# Designing a minibinder against a DnaA N-terminal domain-containing protein

The target was the DnaA N-terminal domain-containing protein from Orientia tsutsugamushi.

Target sequence: MAYQILTSCSFGPAVRTRFFVKLLKNITLTECDRSKILQAVQDVYGYEIQELQVTPFEQLKTVSQKQINEEEYLLNLSKQLGSNSTWYKVRESLIKSYGQAIDKSWFSPLKVVNEDSVNKKIFIKAKTKFADSYIKSNFKHILELAFEAQGFSFELVQCK

Starting binder sequence: SRRRRRRRMKRMIIFMLQNMFNAADDMLEELAGDDEMEEIKEILREIMELLEQLMMEIWNMPD

The predicted pose of the binder on its target:
Amino acid sequence: MAYQILTSCSFGPAVRTRFFVKLLKNITLTECDRSKILQAVQDVYGYEIQELQVTPFEQLKTVSQKQINEEEYLLNLSKQLGSNSTWYKVRESLIKSYGQAIDKSWFSPLKVVNEDSVNKKIFIKAKTKFADSYIKSNFKHILELAFEAQGFSFELVQCK
Amino acid sequence: SRRRRRRRMKRMIIFMLQNMFNAADDMLEELAGDDEMEEIKEILREIMELLEQLMMEIWNMPD
Repeated sequence: MAYQILTSCSFGPAVRTRFFVKLLKNITLTECDRSKILQAVQDVYGYEIQELQVTPFEQLKTVSQKQINEEEYLLNLSKQLGSNSTWYKVRESLIKSYGQAIDKSWFSPLKVVNEDSVNKKIFIKAKTKFADSYIKSNFKHILELAFEAQGFSFELVQCK
Repeated sequence: SRRRRRRRMKRMIIFMLQNMFNAADDMLEELAGDDEMEEIKEILREIMELLEQLMMEIWNMPD
């Protein structure tokens, strides 16, 4: 099996009669390459494996693509919230520090229910009791730092 | 350690379940105002309830 194929693919798992091959680079497997891979897999796993399931290369998991994806996410967020809103600025800093995955899962569903401009305090609410508890247990400190950088404090309002 | 690995697994699973919850909620929002899809919207709400229950059960399991 050619060195380039071995370094350009992720091999496995084997599920029932299928063996999964994920392309890690923008290459194309020929029928000859597929036959060689299938034979090698059968030599190790047995002839119960009858086919390869090849997942196409997901293009551009590079630093450049990560930067473009973040810019697009932040642009959409600024349109939703307003680029001058405190909640936008807090989320922007958290996305830059911790990535958009945490934001998509835990912060994007939060709603600002009140902003006290006199006391510089923002009240946010989770959609479920579980999310309220989880965020308080796991993310309270980073939320406090991000709000403090904007001159604010916050409170997670008790979910009914 | 075994306890640390279990906690990491629980957090990973909860992260995935929360993403599923959010996706179902997004579908409900997209279907808002569509009266012909009411049965599908109710199924999505049931899925969201089960997802929250599952996340609570996993989080409350001993490490």

All structures and binding changes below were predicted by computer, and none was measured.

## Round 1: F15->M

There was reason to expect that F15->M made binding to the target stronger. On the binder's first helix, F15 had rested against the target's helical residues A101, I102, S105 and W106. Methionine kept these contacts except for W106. Its flexible, nonpolar chain may have fitted this patch more comfortably than a rigid ring. The variant became the running best.

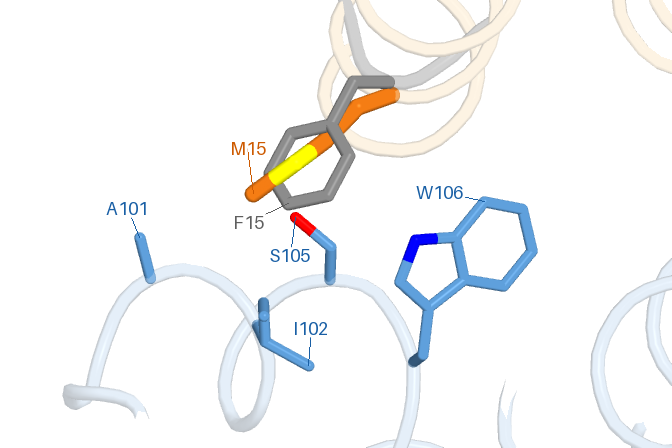
The F15->M swap beside target A101, I102, S105 and W106, with the old side chain gray, the new one orange and target residues blue. These views use one predicted model apiece and draw its polar contacts as dashes; the text goes by what most predictions agree on, which may be fewer bonds.

## Round 2: M15->S and M55->L

The variant with M15->S and M55->L was a weaker predicted binder than the running best. Serine gave up methionine's packing and only grazed target S105 and W106, while leucine, on the second helix, still met target F130. Binder R11 also lost its hydrogen bond to target N138. The emptied space at position 15 was a plausible cause, though leucine may have contributed. Neither swap was kept.

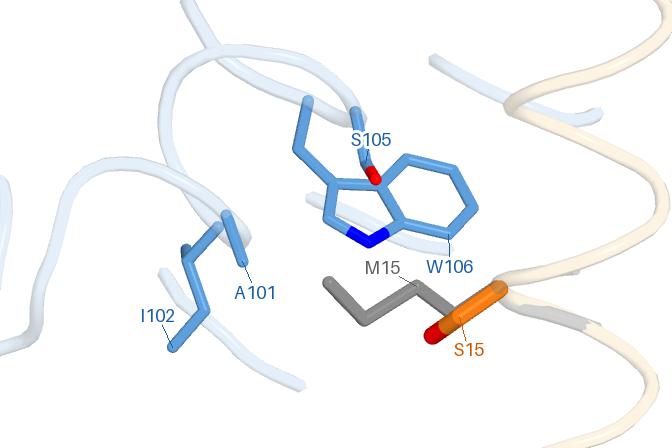
The M15->S swap beside target A101, I102, S105 and W106.

## Round 3: E52->F

Checked in silico, E52->F looked like a major downgrade. On the second helix, E52 had lain against target T128 and F130 and hydrogen-bonded to the F130 backbone. The variant could not be placed reliably on the target, and it was dropped. A phenylalanine side chain cannot make that bond, which suggested that this site needed a polar partner despite its aromatic neighbor.

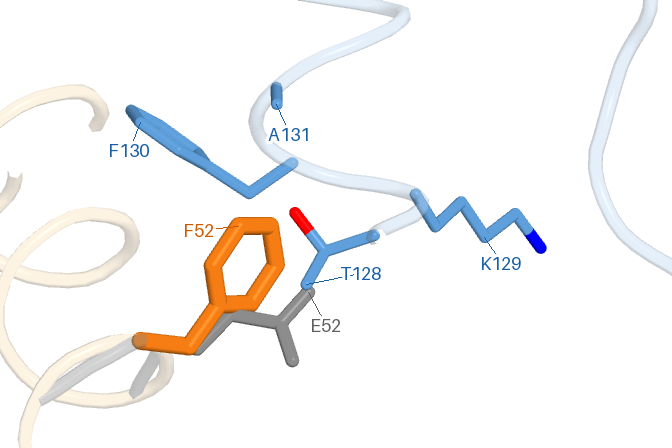
The E52->F swap, laid onto the earlier pose, near target T128, K129, F130 and A131.

## Round 4: Q18->L and M56->F

Together, Q18->L and M56->F were expected to make binding much weaker. Binder Q18 had sat against target S105 and W106, and binder M56 against target F130. One swap removed a polar amide and the other introduced a stiff ring. With no dependable model of the complex, their effects could not be separated, and both were discarded.

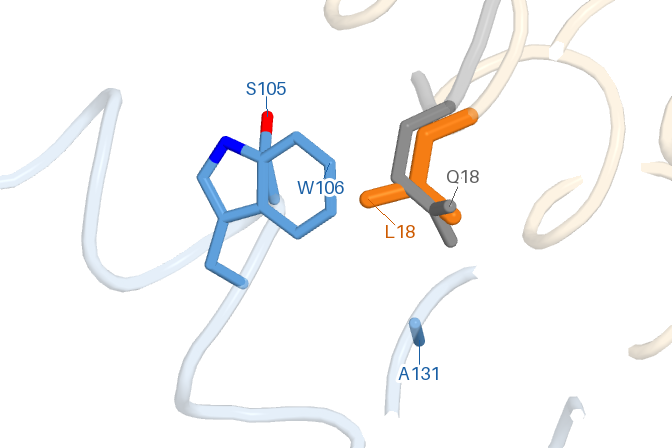
The Q18->L swap near target S105, W106 and A131.

## Round 5: I14->E and Q18->Y

The I14->E and Q18->Y variant was predicted to bind far more weakly than the running best. Binder I14 had nestled among the target's aromatic W106, F130 and Y134, where burying a charge would probably be costly. Tyrosine also added bulk where Q18 had met the target. The new arrangement was too uncertain to confirm either explanation, and the pair was set aside.

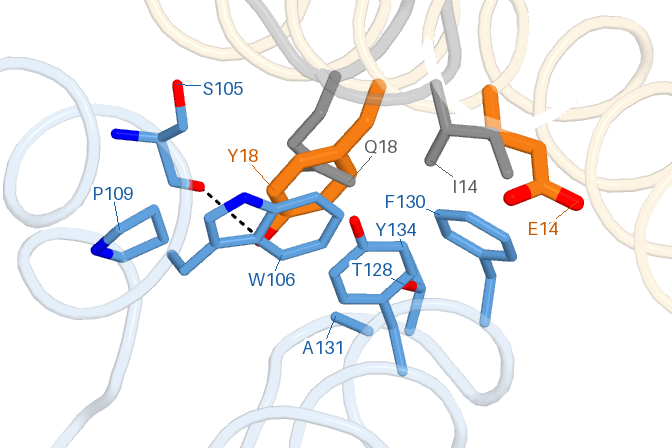
The Q18->Y and I14->E swaps near target S105, W106, F130 and Y134.

## Round 6: M15->K and D25->Y

In silico, M15->K with D25->Y looked like a severe downgrade. Lysine put a charge on the residue that had covered target A101 and I102. Tyrosine removed the charge with which binder D25 had formed a salt bridge to K127, in a target loop. Either could have hurt, but the variant had no trustworthy placement, and it was not retained.

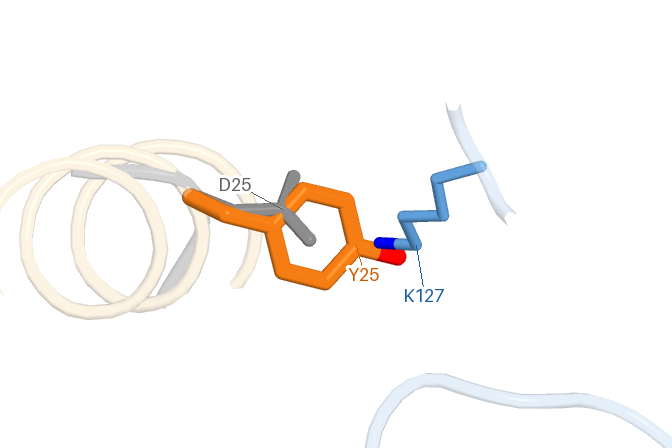
The D25->Y swap, laid onto the earlier pose, beside target K127.

## Round 7: R11->W and F21->R

There was reason to expect much weaker binding from R11->W and F21->R. On the first helix, R11 had hydrogen-bonded to target N138, and F21 had leaned on target T128. The bulky tryptophan may have crowded its surroundings, or the new arginine may have been repelled by nearby target K127. The prediction settled on no clear complex, and both swaps were dropped.

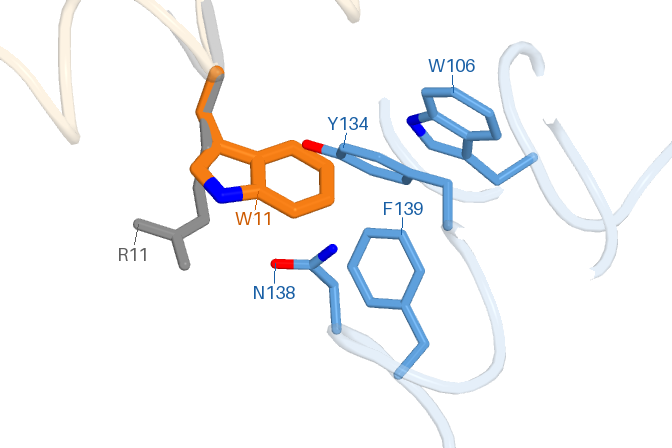
The R11->W swap, laid onto the earlier pose, near target W106, Y134, N138 and F139.

## Round 8: I14->V and N22->V

The variant carrying I14->V and N22->V was a weaker modelled binder than the running best. V14 still reached target W106, F130 and Y134. V22 touched target S105 but lost asparagine's hydrogen bonds to the K104 and S105 backbone. Binder Q18 picked up a bond to the S105 backbone, while binder M15 lost touch with that residue. The missing asparagine bonds were a likely cost, although the smaller V14 could also have mattered. Neither swap stayed.

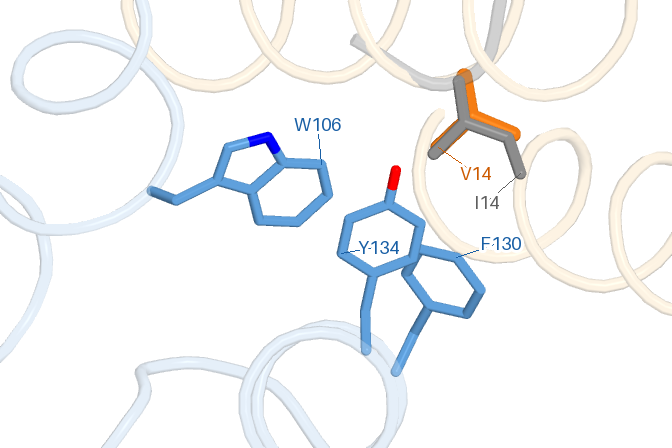
The I14->V swap among target W106, F130 and Y134.

## Round 9: N19->D and M56->W

Checked in silico, N19->D with M56->W looked like an upgrade. Aspartate preserved the hydrogen bond from position 19 to target S105, adding a negative charge near a lysine-bearing helix. Tryptophan kept methionine's contact with target F130 and extended it to K129. Broader packing and better charge matching were both plausible benefits, so neither swap could claim the credit alone. Both entered the running best.

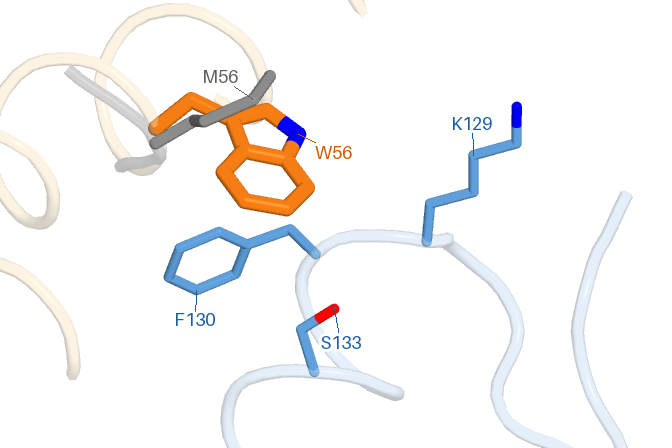
The M56->W swap beside target K129, F130 and S133.

## Round 10: N22->M

N22->M was expected to make binding weaker. Methionine reached the target's loop residues P109 and K127 but surrendered the hydrogen bonds to the K104 and S105 backbone. Binder Q18 gained packing and a backbone bond at S105, evidently without making up the difference. This single swap supported the inference from round 8 that asparagine's bonds were worth more than nonpolar contact here. N22 stayed.

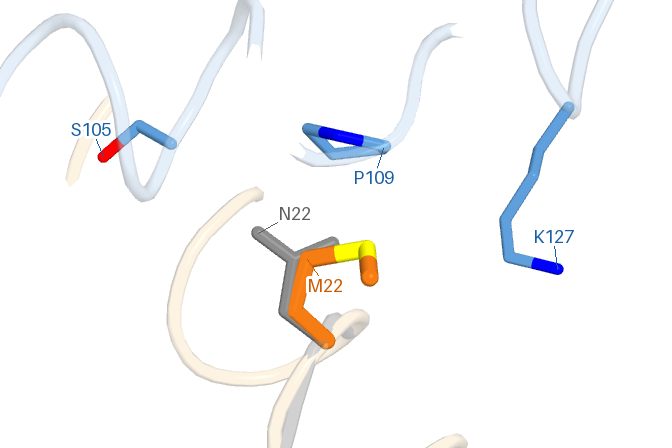
The N22->M swap near target S105, P109 and K127, with the old binder laid onto the new pose.

## Round 11: M15->A and W56->M

The M15->A and W56->M variant was a weaker predicted binder than the running best. Alanine, like serine earlier, left target A101 and I102 and merely brushed S105 and W106. Restoring methionine at 56 kept target F130 but lost K129. Although binder Q18 gained contact with S105, both helices gave up packing, which probably explained the decline. The running best was unchanged.

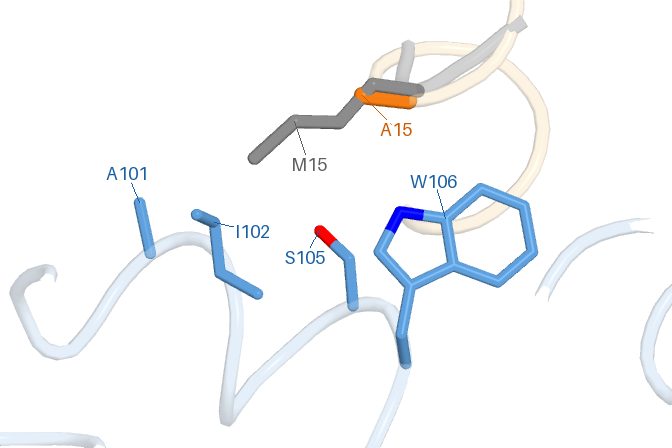
The M15->A swap beside target A101, I102, S105 and W106.

## Round 12: R11->M

In silico, R11->M looked like a wash. Arginine's hydrogen bond to target N138 disappeared, and methionine made only glancing contact with Y134 and N138. The bond therefore seemed to contribute little, as often happens when water can supply alternative partners. R11 remained in the running best.

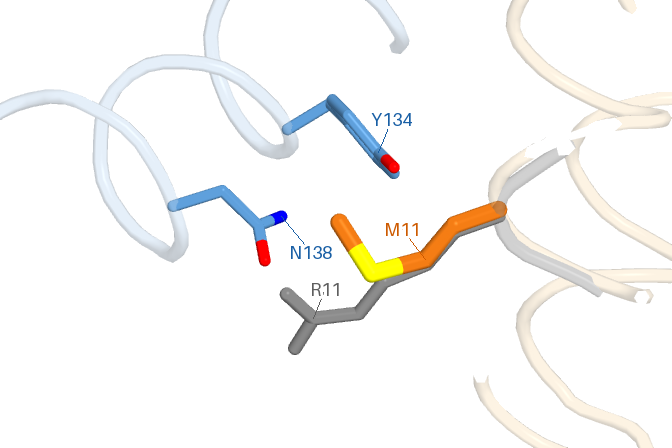
The R11->M swap near target Y134 and N138.

## Round 13: M55->Y

There was reason to expect that M55->Y made binding much weaker. Both residues lay against target F130, so the contacts did not explain the size of the loss. A large, rigid ring with a hydroxyl may have suited the space less well than pliable methionine, which was retained.

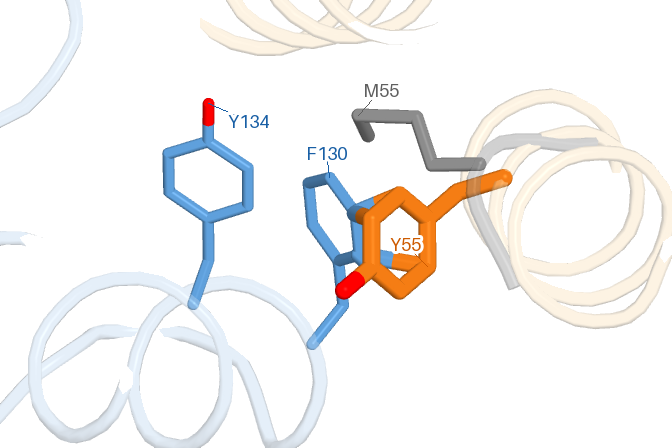
The M55->Y swap near target F130 and Y134.

## Round 14: D19->E and W59->Y

The variant with D19->E and W59->Y was computed to be a weaker binder than the running best. The longer glutamate lost the hydrogen bond to target S105, though binder Q18 gained contact there. On the second helix, tyrosine still met target F130 and Y134, but with a smaller ring than tryptophan. Either the lost bond or the reduced surface could have been responsible, and neither swap was kept.

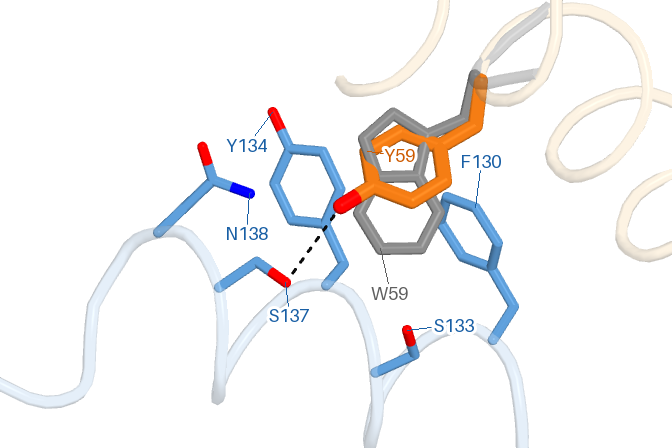
The W59->Y swap near target F130, S133, Y134, S137 and N138.

## Round 15: R11->A and F21->W

Checked in silico, R11->A with F21->W looked like an upgrade. Alanine gave up the bond to target N138 and only skimmed Y134. Tryptophan kept the contact with target T128 and spread onto K127, where binder D25 lost its packing but retained its salt bridge. Round 12 made the wider ring an appealing explanation, but alanine also favors helices and could have helped. Both swaps joined the running best.

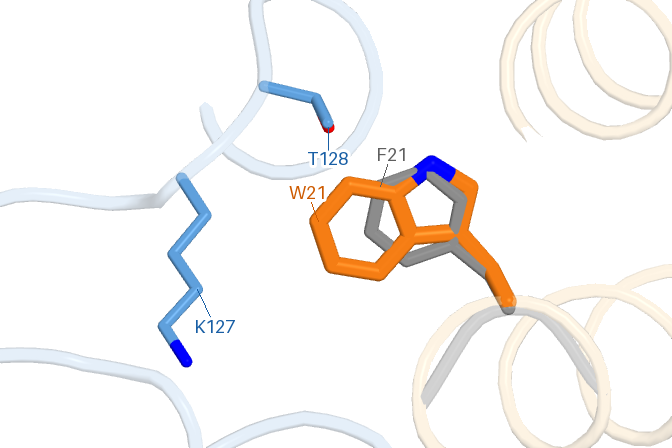
The F21->W swap beside target K127 and T128.

## Round 16: A11->G and E52->Q

A11->G and E52->Q together were expected to make binding much weaker. Glycine, like alanine, hardly met target Y134. Glutamine kept glutamate's packing and its bond to the target's F130 backbone, and even added a hydrogen bond to T128. The contacts thus offered no explanation. Glycine may have loosened the first helix, or the charge at 52 may have mattered near target K129. Both swaps were discarded.

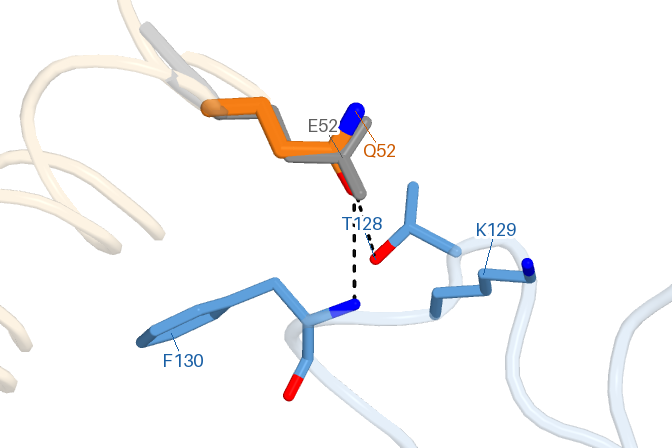
The E52->Q swap beside target T128, K129 and F130.

## Round 17: Q18->D and D19->E

The Q18->D and D19->E variant was a far weaker predicted binder than the running best, and it was dropped. Binder Q18 had rested on target W106, and D19 had bonded to target S105. No reliable complex emerged. Aspartate may have put a charge too near the aromatic ring, while glutamate had already missed the S105 bond in round 14.

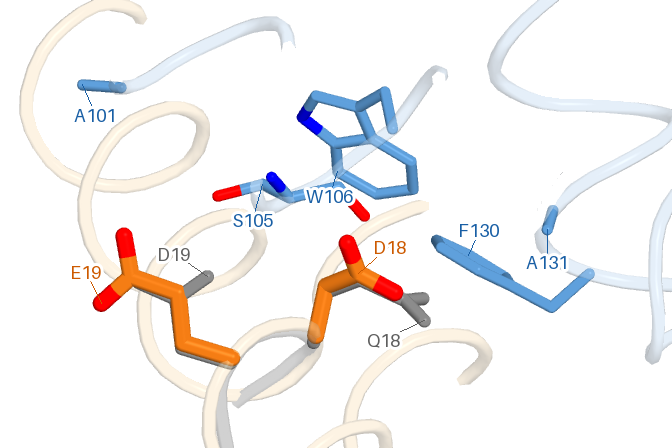
The Q18->D and D19->E swaps, laid onto the earlier pose, near target A101, S105 and W106.

## Round 18: Q18->I and E52->K

In silico, Q18->I with E52->K looked like a major downgrade. Isoleucine placed a branched, nonpolar group where glutamine had met target W106. Lysine reversed the charge beside target K129 and could not accept a hydrogen bond from the F130 backbone. The binder's position was left uncertain, so the causes remained conjecture, and neither swap was adopted.

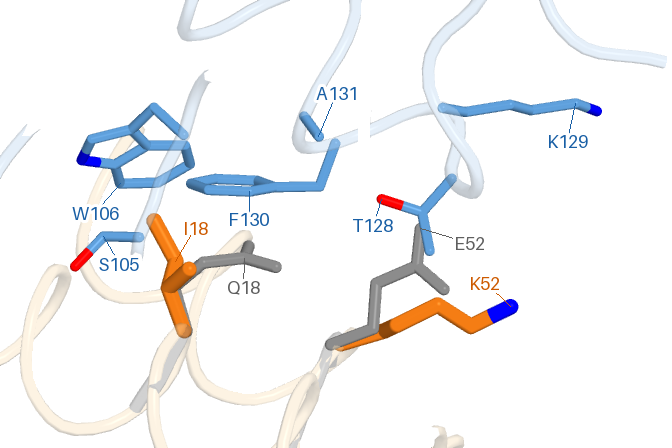
The E52->K and Q18->I swaps, laid onto the earlier pose, near target W106, T128, K129 and F130.

## Round 19: I14->F

There was reason to expect that I14->F made binding much weaker. Isoleucine had fitted among target W106, F130 and Y134, whereas the variant yielded no convincing bound arrangement. Phenylalanine is also nonpolar, so its size or shape was the likelier problem within this aromatic cluster. I14 was kept.

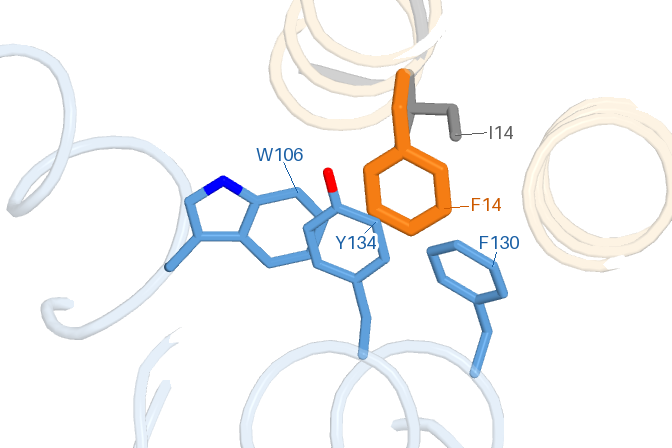
The I14->F swap, laid onto the earlier pose, among target W106, F130 and Y134.

## The final design

The best design came from round 15 and carried R11->A, F15->M, N19->D, F21->W and M56->W. It was predicted to bind far more strongly than the starting binder, with a confidently modelled interface.

Final binder sequence: SRRRRRRRMKAMIIMMLQDMWNAADDMLEELAGDDEMEEIKEILREIMELLEQLMWEIWNMPD

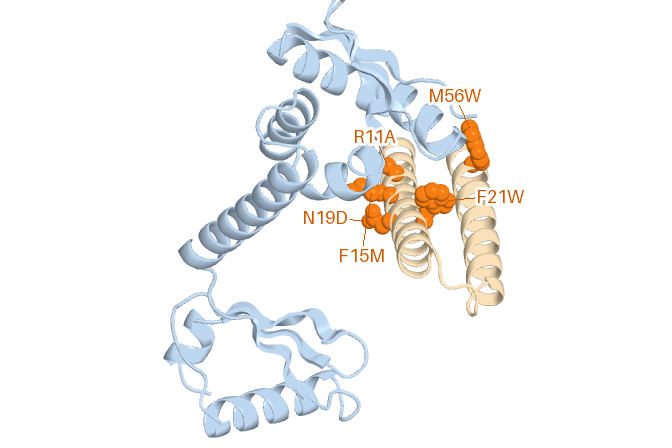
The final complex, with the target pale blue, the binder pale orange and side chains that differ from the start shown as orange spheres.

## What this target wants from a binder

The predictions favored nonpolar side chains of well-matched size at the core: binder I14 among target W106, F130 and Y134, M15 over A101 and I102, and M55 against F130. The best design placed its tryptophans around that core, with W21 on target K127 and T128, W56 on K129, F130 and S133, and W59 on F130, S133, Y134 and S137.

The favored polar residues were binder N22 bonding to the target's K104 and S105 backbone, E52 to the F130 backbone, D19 to S105, and D25 pairing with K127. Binder Q18, against target W106, was never profitably replaced, although it was only changed in pairs. Position 11 did not appear to need its bond to target N138, and alanine served there.

The clearest things to avoid, from single swaps, were phenylalanine at binder position 14 or 52, tyrosine at 55 and methionine at 22. Paired swaps argued more tentatively against charge at 14 or 15, very small residues at 15, glycine at 11, a longer acid at 19, and losing the negative charge at 25 or 52.